Mutation trials on a minibinder against PncC

The target was the nicotinamide-nucleotide amidohydrolase PncC from Alphaproteobacteria.

Target sequence: MNVTDLLDEAKRLGVMIATAESCTGGMVAAALTDIPGSSAVVERSFVTYTNRAKQEMLGVKPTTLDAVGAVSEEVALEMAEGALAHAPVHLTVSITGIAGPGGSEFKPEGRVCFGLAGSGLPTTTETIEFGALGRDQVRLAARDHALKLLQTGLSRIAENQGG

Starting binder sequence: MLEHFQKYLADFEKKDEVTEGEFEELRRQAKGAYAYFTKLFESGNPAYAEELKEINAVAMGLERQVWRYAKRFGVEIPDN

Co-folded model of the target and the binder:
């Protein structure tokens, strides 16, 4: 993934970006902001490591968390839409997952759920089973996939602007 | 095994009251369903693609029932 190209595309389109991270701990934001001049298109990031943080910072519903748990497409959707609502941005990606070591009581290690939300776009979600790659590798894989999703989101916005 | 978990969930959802023993069995069934998912996933066999979707849906349904009754039986809902 070429992050410089991603940011250049966002700049060309006039798109501001935010992230809503859990298991990646800010790694997506770090990858974006590592590029000089990224402040032109990266507005903020929410690192919501606990369920309380997801609720307070992003408005994730307690009933959703209670029903399906933090690692779910439902929570990923609410995180992405929450970031879109709580920042002056056009495109957001969310990441919530189980990096390991080990799984939760029930869900398997390496399950990561993603959300992609944008102004005027339907929110999409996705679950990837990275497997038991180890904590570092699951987090890196999730970071890279989130960057790919942002690229997808920019392409969708470009199509809506008349391509 | 998919049909077993599907039937178990459907029968459990019909219950009006749940005993402590039934709750503990529910937890075992939820863990079993996720374990079966993991076994199929780790096989790498594309023939299981549809069954993986179905067992995941059932496993999540069983887990939802666990959290529905968690407070009644002194089990805390995880914070993350």

All structures, and all judgments of whether a mutation strengthened, weakened or preserved binding, were computed rather than measured.

Trial 1 introduced R27→Y/E76→S into the starting binder, and the predicted effect was strongly negative. Binder R27, on helix 2, had formed a salt bridge with target E105, while E76, in the binder's C-terminal loop, had no stable partner. Losing the charge pair may have mattered, but the variant could not be placed reliably on the target, so the cause stayed uncertain. The starting design remained the current lead.

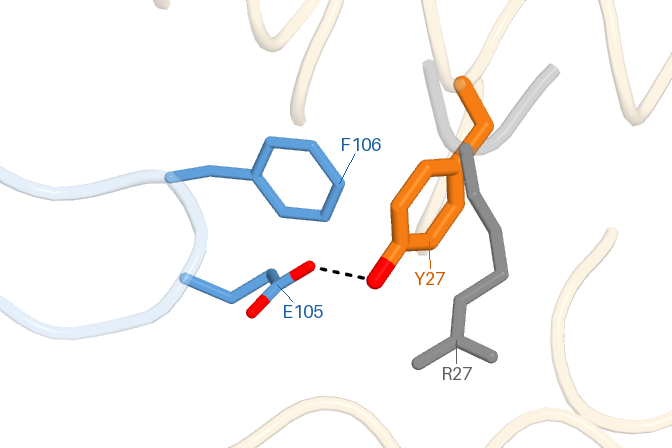
R27→Y is shown beside target E105 and F106, with the old side chain in gray, the new one in orange and target residues in blue. The close-ups each come from a single predicted structure, whose polar contacts are dashed; some don't hold up in repeat predictions, and the text doesn't count them.

Trial 2, R27→M/F37→S/F41→L/N80→E, was expected to give a much weaker binder. It removed the same salt bridge and shrank two helix 2 phenylalanines that had rested against target E129. Binder N80 had only grazed the target. No clear binding mode emerged, though the loss of both charge and packing surface was a plausible cause.

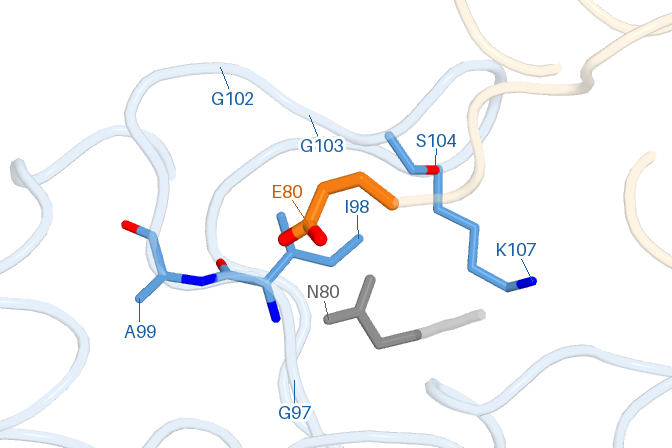
N80→E is shown near target G97 to A99, G102 to S104 and K107, with the variant laid onto the earlier design's pose.

Trial 3 made A30→T/M60→D, and the predicted effect was positive. Threonine kept alanine's contact with target F106, perhaps fitting the ring more fully. On binder helix 3, M60 had brushed target S72, K107 and R111, whereas aspartate found no lasting partner. Elsewhere, binder R27 gained packing against target F106, and binder R64 moved from target A67 to V68 while forming a salt bridge with target E74. These gains may have outweighed binder Y34 losing touch with target P108. Neither mutation was tested alone, and both were carried forward in the current lead.

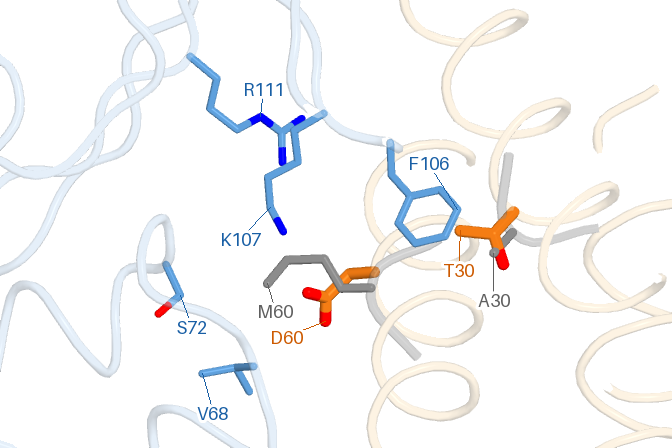
A30→T/M60→D is shown with target V68, S72, F106, K107 and R111.

Trial 4, R27→Y/E50→D, was expected to yield a weaker binder than the current lead. Tyrosine lay against target E105 and F106 and replaced the salt bridge to E105 with a hydrogen bond. Binder position 50 had no stable contact in either form. Some new packing appeared elsewhere, but binder W67 left target F106, and the binder's loop lost contacts with target T50 and N51. Those indirect losses may have mattered more than the tyrosine's own interactions.

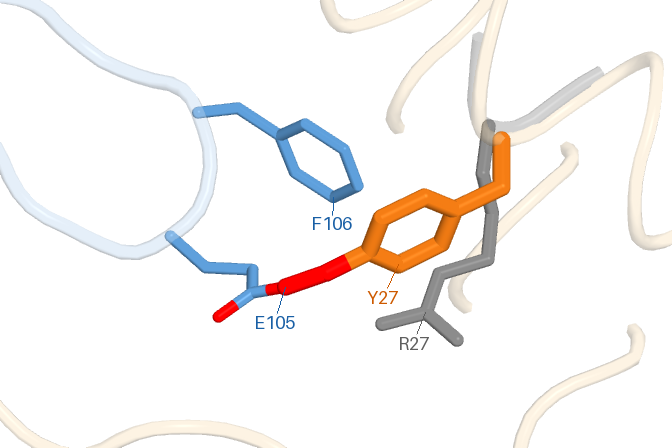
R27→Y is shown next to target E105 and F106.

In trial 5, E63→D/R64→D had a strongly negative predicted effect. Binder E63 had packed against target F106 and paired with target K107, while binder R64 had paired with target E74. The variant had no dependable placement. Shortening one side chain and reversing the other's charge probably disrupted both salt bridges on helix 3.

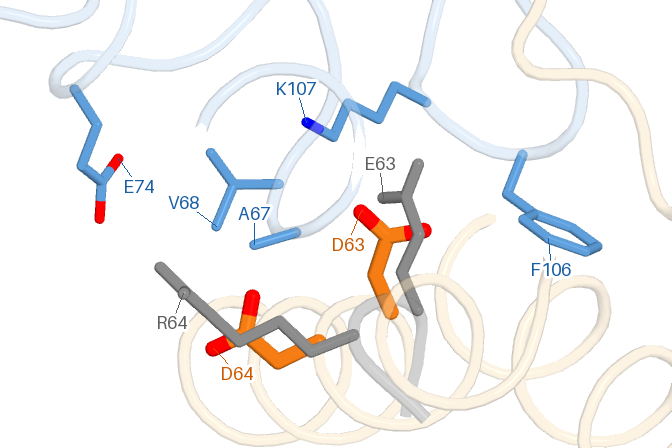
E63→D/R64→D is shown with target A67, V68, E74, F106 and K107.

Trial 6 combined K31→R/Y34→V/I77→Y/P78→Y, and the result was expected to be a much weaker binder. Binder R31 gained a salt bridge to target E105 but lost lysine's packing against F106, and binder V34 still reached target F106 and K107. In the loop, binder Y77 met target S104 and F106 instead of D66, while binder positions 78 and 79 lost their hydrogen bonds to target N51. The new contacts apparently did not compensate for the altered loop and the missing ring at position 34.

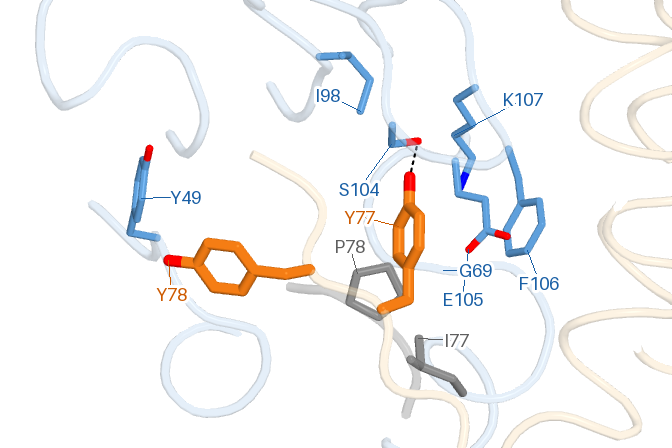
I77→Y/P78→Y is shown with target Y49, G69, I98 and S104 to K107.

For trial 7, E63→P/V66→L/W67→L/D79→F, the predicted effect was strongly negative. Binder E63, V66 and W67 had all touched target F106, and binder D79 had hydrogen-bonded to the backbone of target N51. The new contacts could not be determined, but proline tends to disrupt a helix, and a phenylalanine side chain cannot replace aspartate's hydrogen bond.

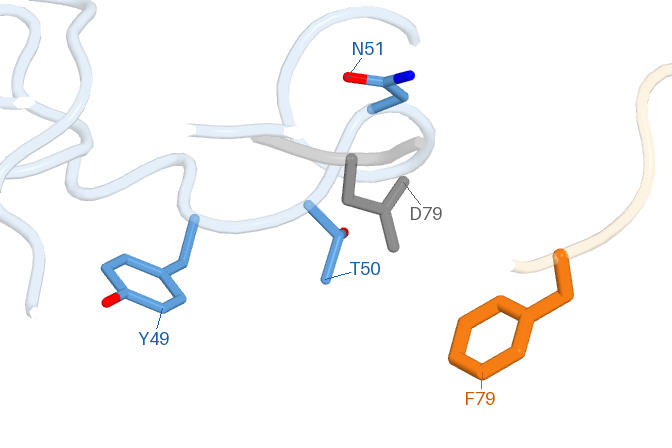
D79→F is shown near target Y49, T50 and N51, with the variant superimposed on the earlier design's pose.

Trial 8, T30→M/D79→Q, was expected to produce a far weaker binder. Binder T30 had sat against target F106, and binder D79 against target T50 and N51. The variant did not settle into a clear orientation. Methionine may have crowded the ring, or the longer, neutral glutamine may have been a poorer partner for the target's backbone.

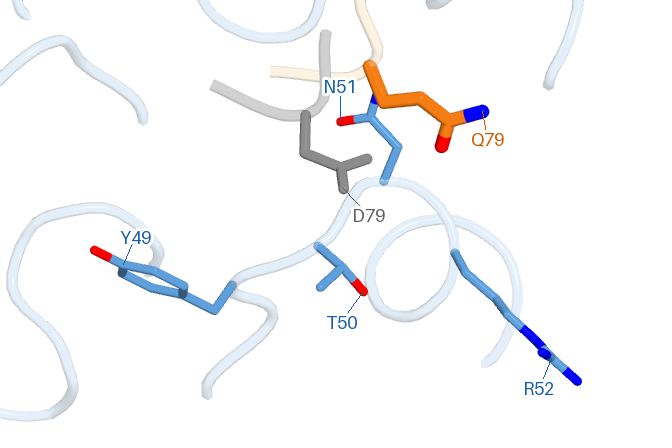
D79→Q is shown beside target Y49, T50, N51 and R52.

Trial 9 tested E63→I/I77→K, with a large negative predicted effect. Isoleucine could not keep the salt bridge from binder position 63 to target K107. Binder I77 had rested against target D66, so lysine might have supplied a new charge pair, but no trustworthy complex emerged to support that idea.

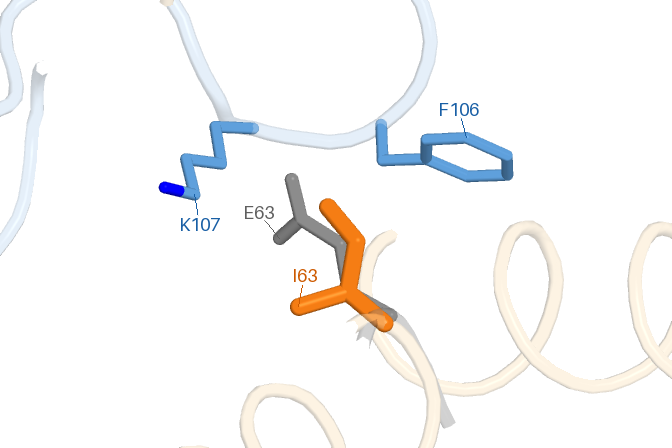
E63→I is shown with target F106 and K107.

The variant in trial 10, T30→A/V66→A, was expected to be a much weaker binder. Both alanines still touched target F106, but binder W67 lost that contact, and binder I77 and P78 parted from target D66 and N51, respectively. Merely reaching the ring seemed insufficient, and the branched side chains may have enclosed it more snugly.

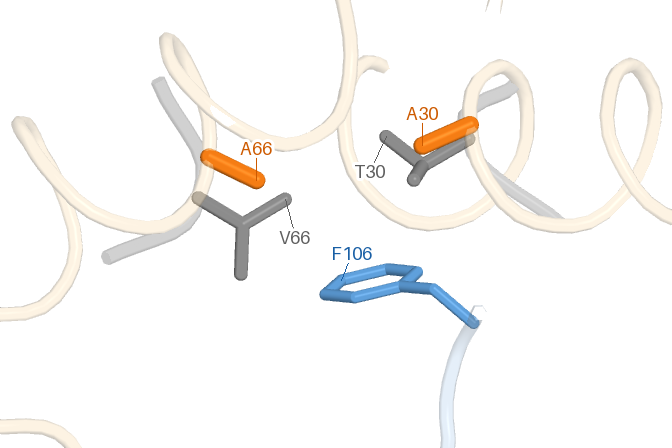
T30→A/V66→A is shown around target F106.

Trial 11 made K31→R/T38→D/V66→M/D79→G, and the predicted effect was strongly negative. Binder K31 and V66 had flanked target F106, and binder T38 had lightly touched target P108. Glycine removed the side chain that had bonded to the backbone of target N51 and probably loosened the binder's loop. Without a reliable bound structure, the loss could not be traced further.

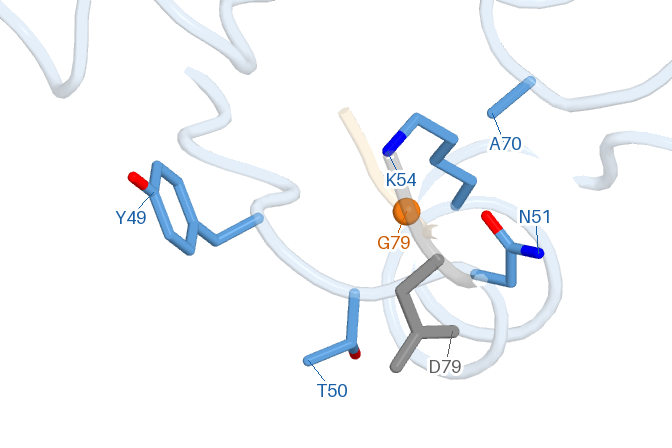
D79→G is shown with target Y49, T50, N51, K54 and A70.

Trial 12, D79→L/N80→H, was expected to give a far weaker binder. In the current lead, these terminal residues had hydrogen-bonded to target N51 and S22, respectively. The variant's placement became uncertain although its helices were unchanged in sequence, which suggested that the polar tip of the loop helped to anchor the binder.

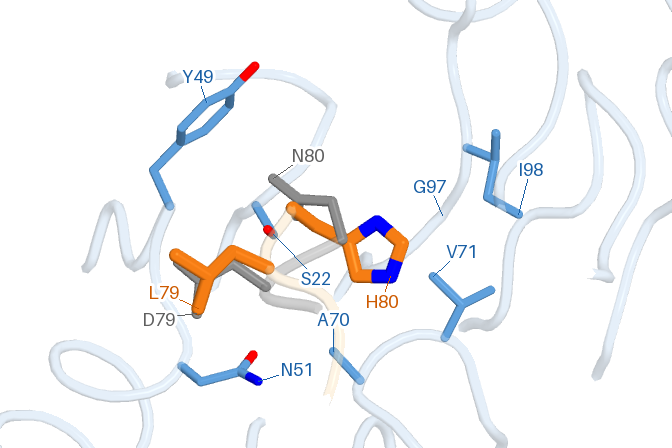
D79→L/N80→H is shown with target S22, Y49, N51, A70, V71, G97 and I98.

In trial 13, the predicted effect of R27→M/E63→N/P78→I/N80→S was strongly negative. The first two mutations removed the charges that had paired with target E105 and K107, on either side of F106. The others replaced residues that had hydrogen-bonded to target N51 and S22. No convincing binding mode was found, possibly because several polar anchors were disturbed at once.

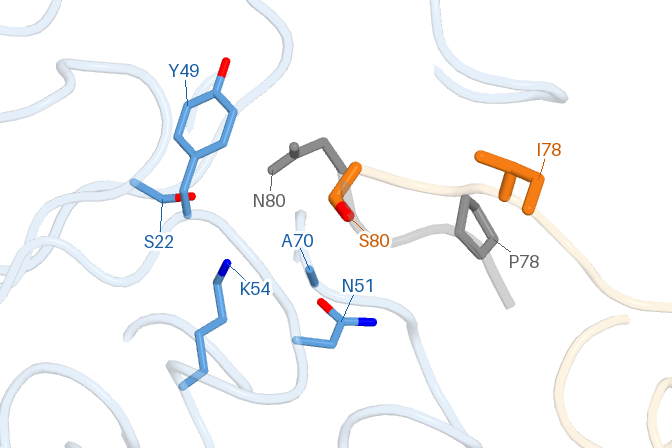
P78→I/N80→S is shown near target S22, Y49, N51, K54 and A70.

Trial 14 combined R27→Y/W67→R/E76→S/P78→S, and the result was expected to be a stronger binder. Binder Y27 packed against target E105 and F106, hydrogen-bonding to E105 in place of the salt bridge. Binder R67 gave up tryptophan's contact with target F106 and lay along target A67 and V68, despite the like charge of target K107 nearby. Whereas binder P78 had bonded to target N51, S78 formed a backbone-to-backbone hydrogen bond with target E105, which binder S76 only grazed. Binder K31 also bonded to that backbone, and binder Y34 and F41 gained packing against target P108 and G131, respectively.

Replacing proline frees a backbone amide and relaxes the chain, which may have let the loop settle against target E105. R27→Y/E76→S had fared badly in trial 1, so the gain probably depended on the mutations at 67 and 78, or on those inherited from trial 3. All four mutations were carried forward in the current lead.

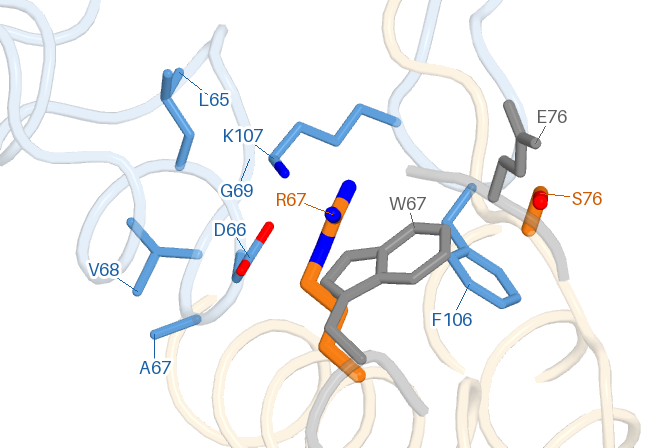
W67→R/E76→S is shown with target L65 to G69, F106 and K107.

Trial 15 introduced K31→I/Y34→K/E63→L/D79→L, with a large negative predicted effect. Binder K31, Y34 and E63 had together gripped the target loop from E105 to P108, and binder D79 had by then shifted its hydrogen bond to the backbone of target A70. The variant could not be positioned with confidence. The nonpolar replacements could not make those polar contacts, and the new lysine may have been repelled by target K107.

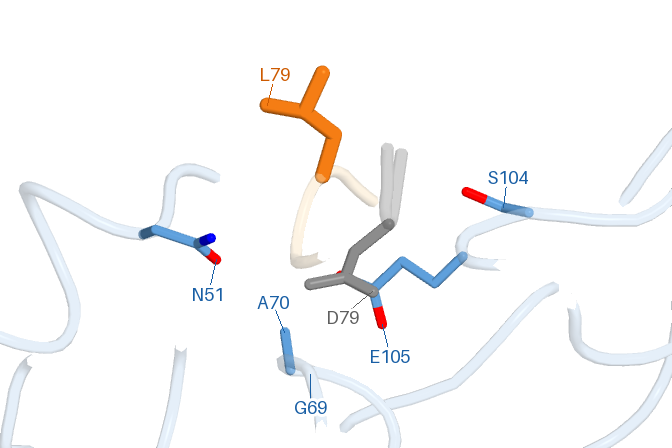
D79→L is shown with target N51, G69, A70, S104 and E105.

Trial 16, Y27→Q/E63→Q/D79→V/N80→M, was expected to yield a much weaker binder. Binder Q27 only skimmed target F106, and binder Q63 traded the salt bridge with target K107 for a hydrogen bond to the backbone of target E105. Binder V79 had no stable partner, while M80 bonded to the backbone of target E105 and F106 as binder K31 and S78 lost their bonds to E105. New salt bridges from binder D60 and R67, to target R111 and E105, apparently could not make up the difference.

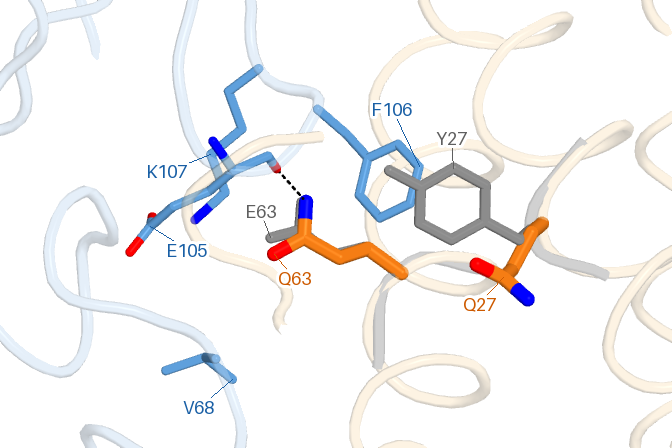
Y27→Q/E63→Q is shown with target V68, E105, F106 and K107.

For trial 17, E63→A/R64→Y, the predicted effect was strongly negative. Alanine no longer reached target F106 or K107, and tyrosine rested against target A67 instead of engaging V68 and E74. Binder K31 also lost its hydrogen bond to target E105. As in trial 5, losing the two helix 3 salt bridges was the likeliest explanation.

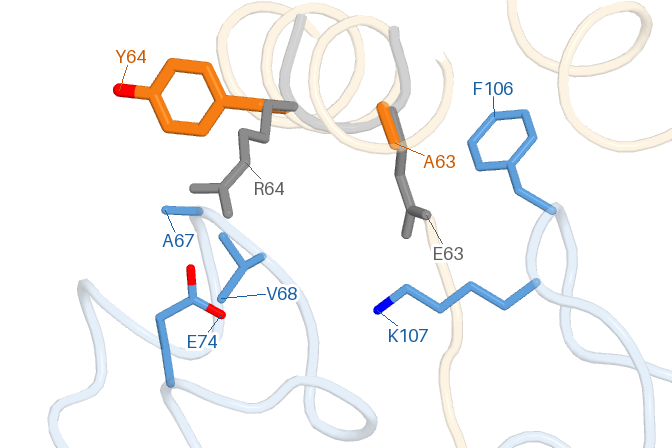
E63→A/R64→Y is shown with target A67, V68, E74, F106 and K107.

The best design was that of trial 14, carrying R27→Y/A30→T/M60→D/W67→R/E76→S/P78→S. It was expected to be a much stronger binder than the starting design, and its interface was modelled with confidence.

Final binder sequence: MLEHFQKYLADFEKKDEVTEGEFEELYRQTKGAYAYFTKLFESGNPAYAEELKEINAVADGLERQVRRYAKRFGVSISDN

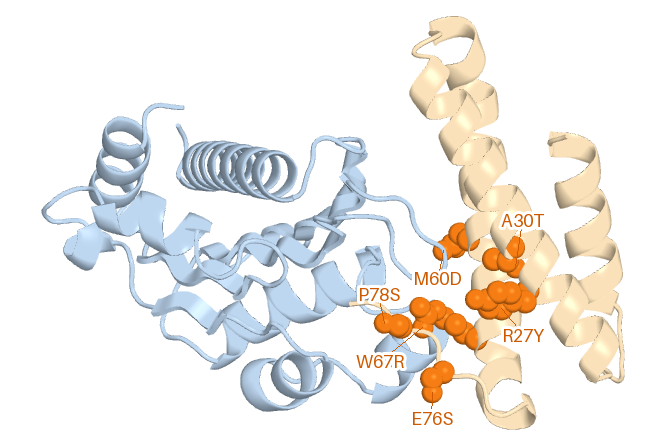
The whole final complex is shown with the target in pale blue, the binder in pale orange and side chains that differ from the start as orange spheres.

The predictions favored a binder that enclosed target F106 and its loop, with aromatic side chains at binder positions 27 and 34, compact branched ones at 30 and 66, and lysine at 31 reaching the backbone of target E105. On helix 3 they favored glutamate at 63 for target K107 and arginine at 64 for target E74. Around this core, binder F37 and F41 covered target E129, binder N56 hydrogen-bonded to target R111, binder R67 lay along target A67 and V68, and binder K71 paired with target D66. In the binder's loop, the preferred arrangement had a nonpolar I77 against target F106, with S78 and D79 hydrogen-bonding to the target's backbone.

The predictions disfavored every variant that replaced binder E63, R64 or D79, resized V66, or removed the ring at 34. Those mutations always came with others, so they marked risks to avoid rather than individually established requirements.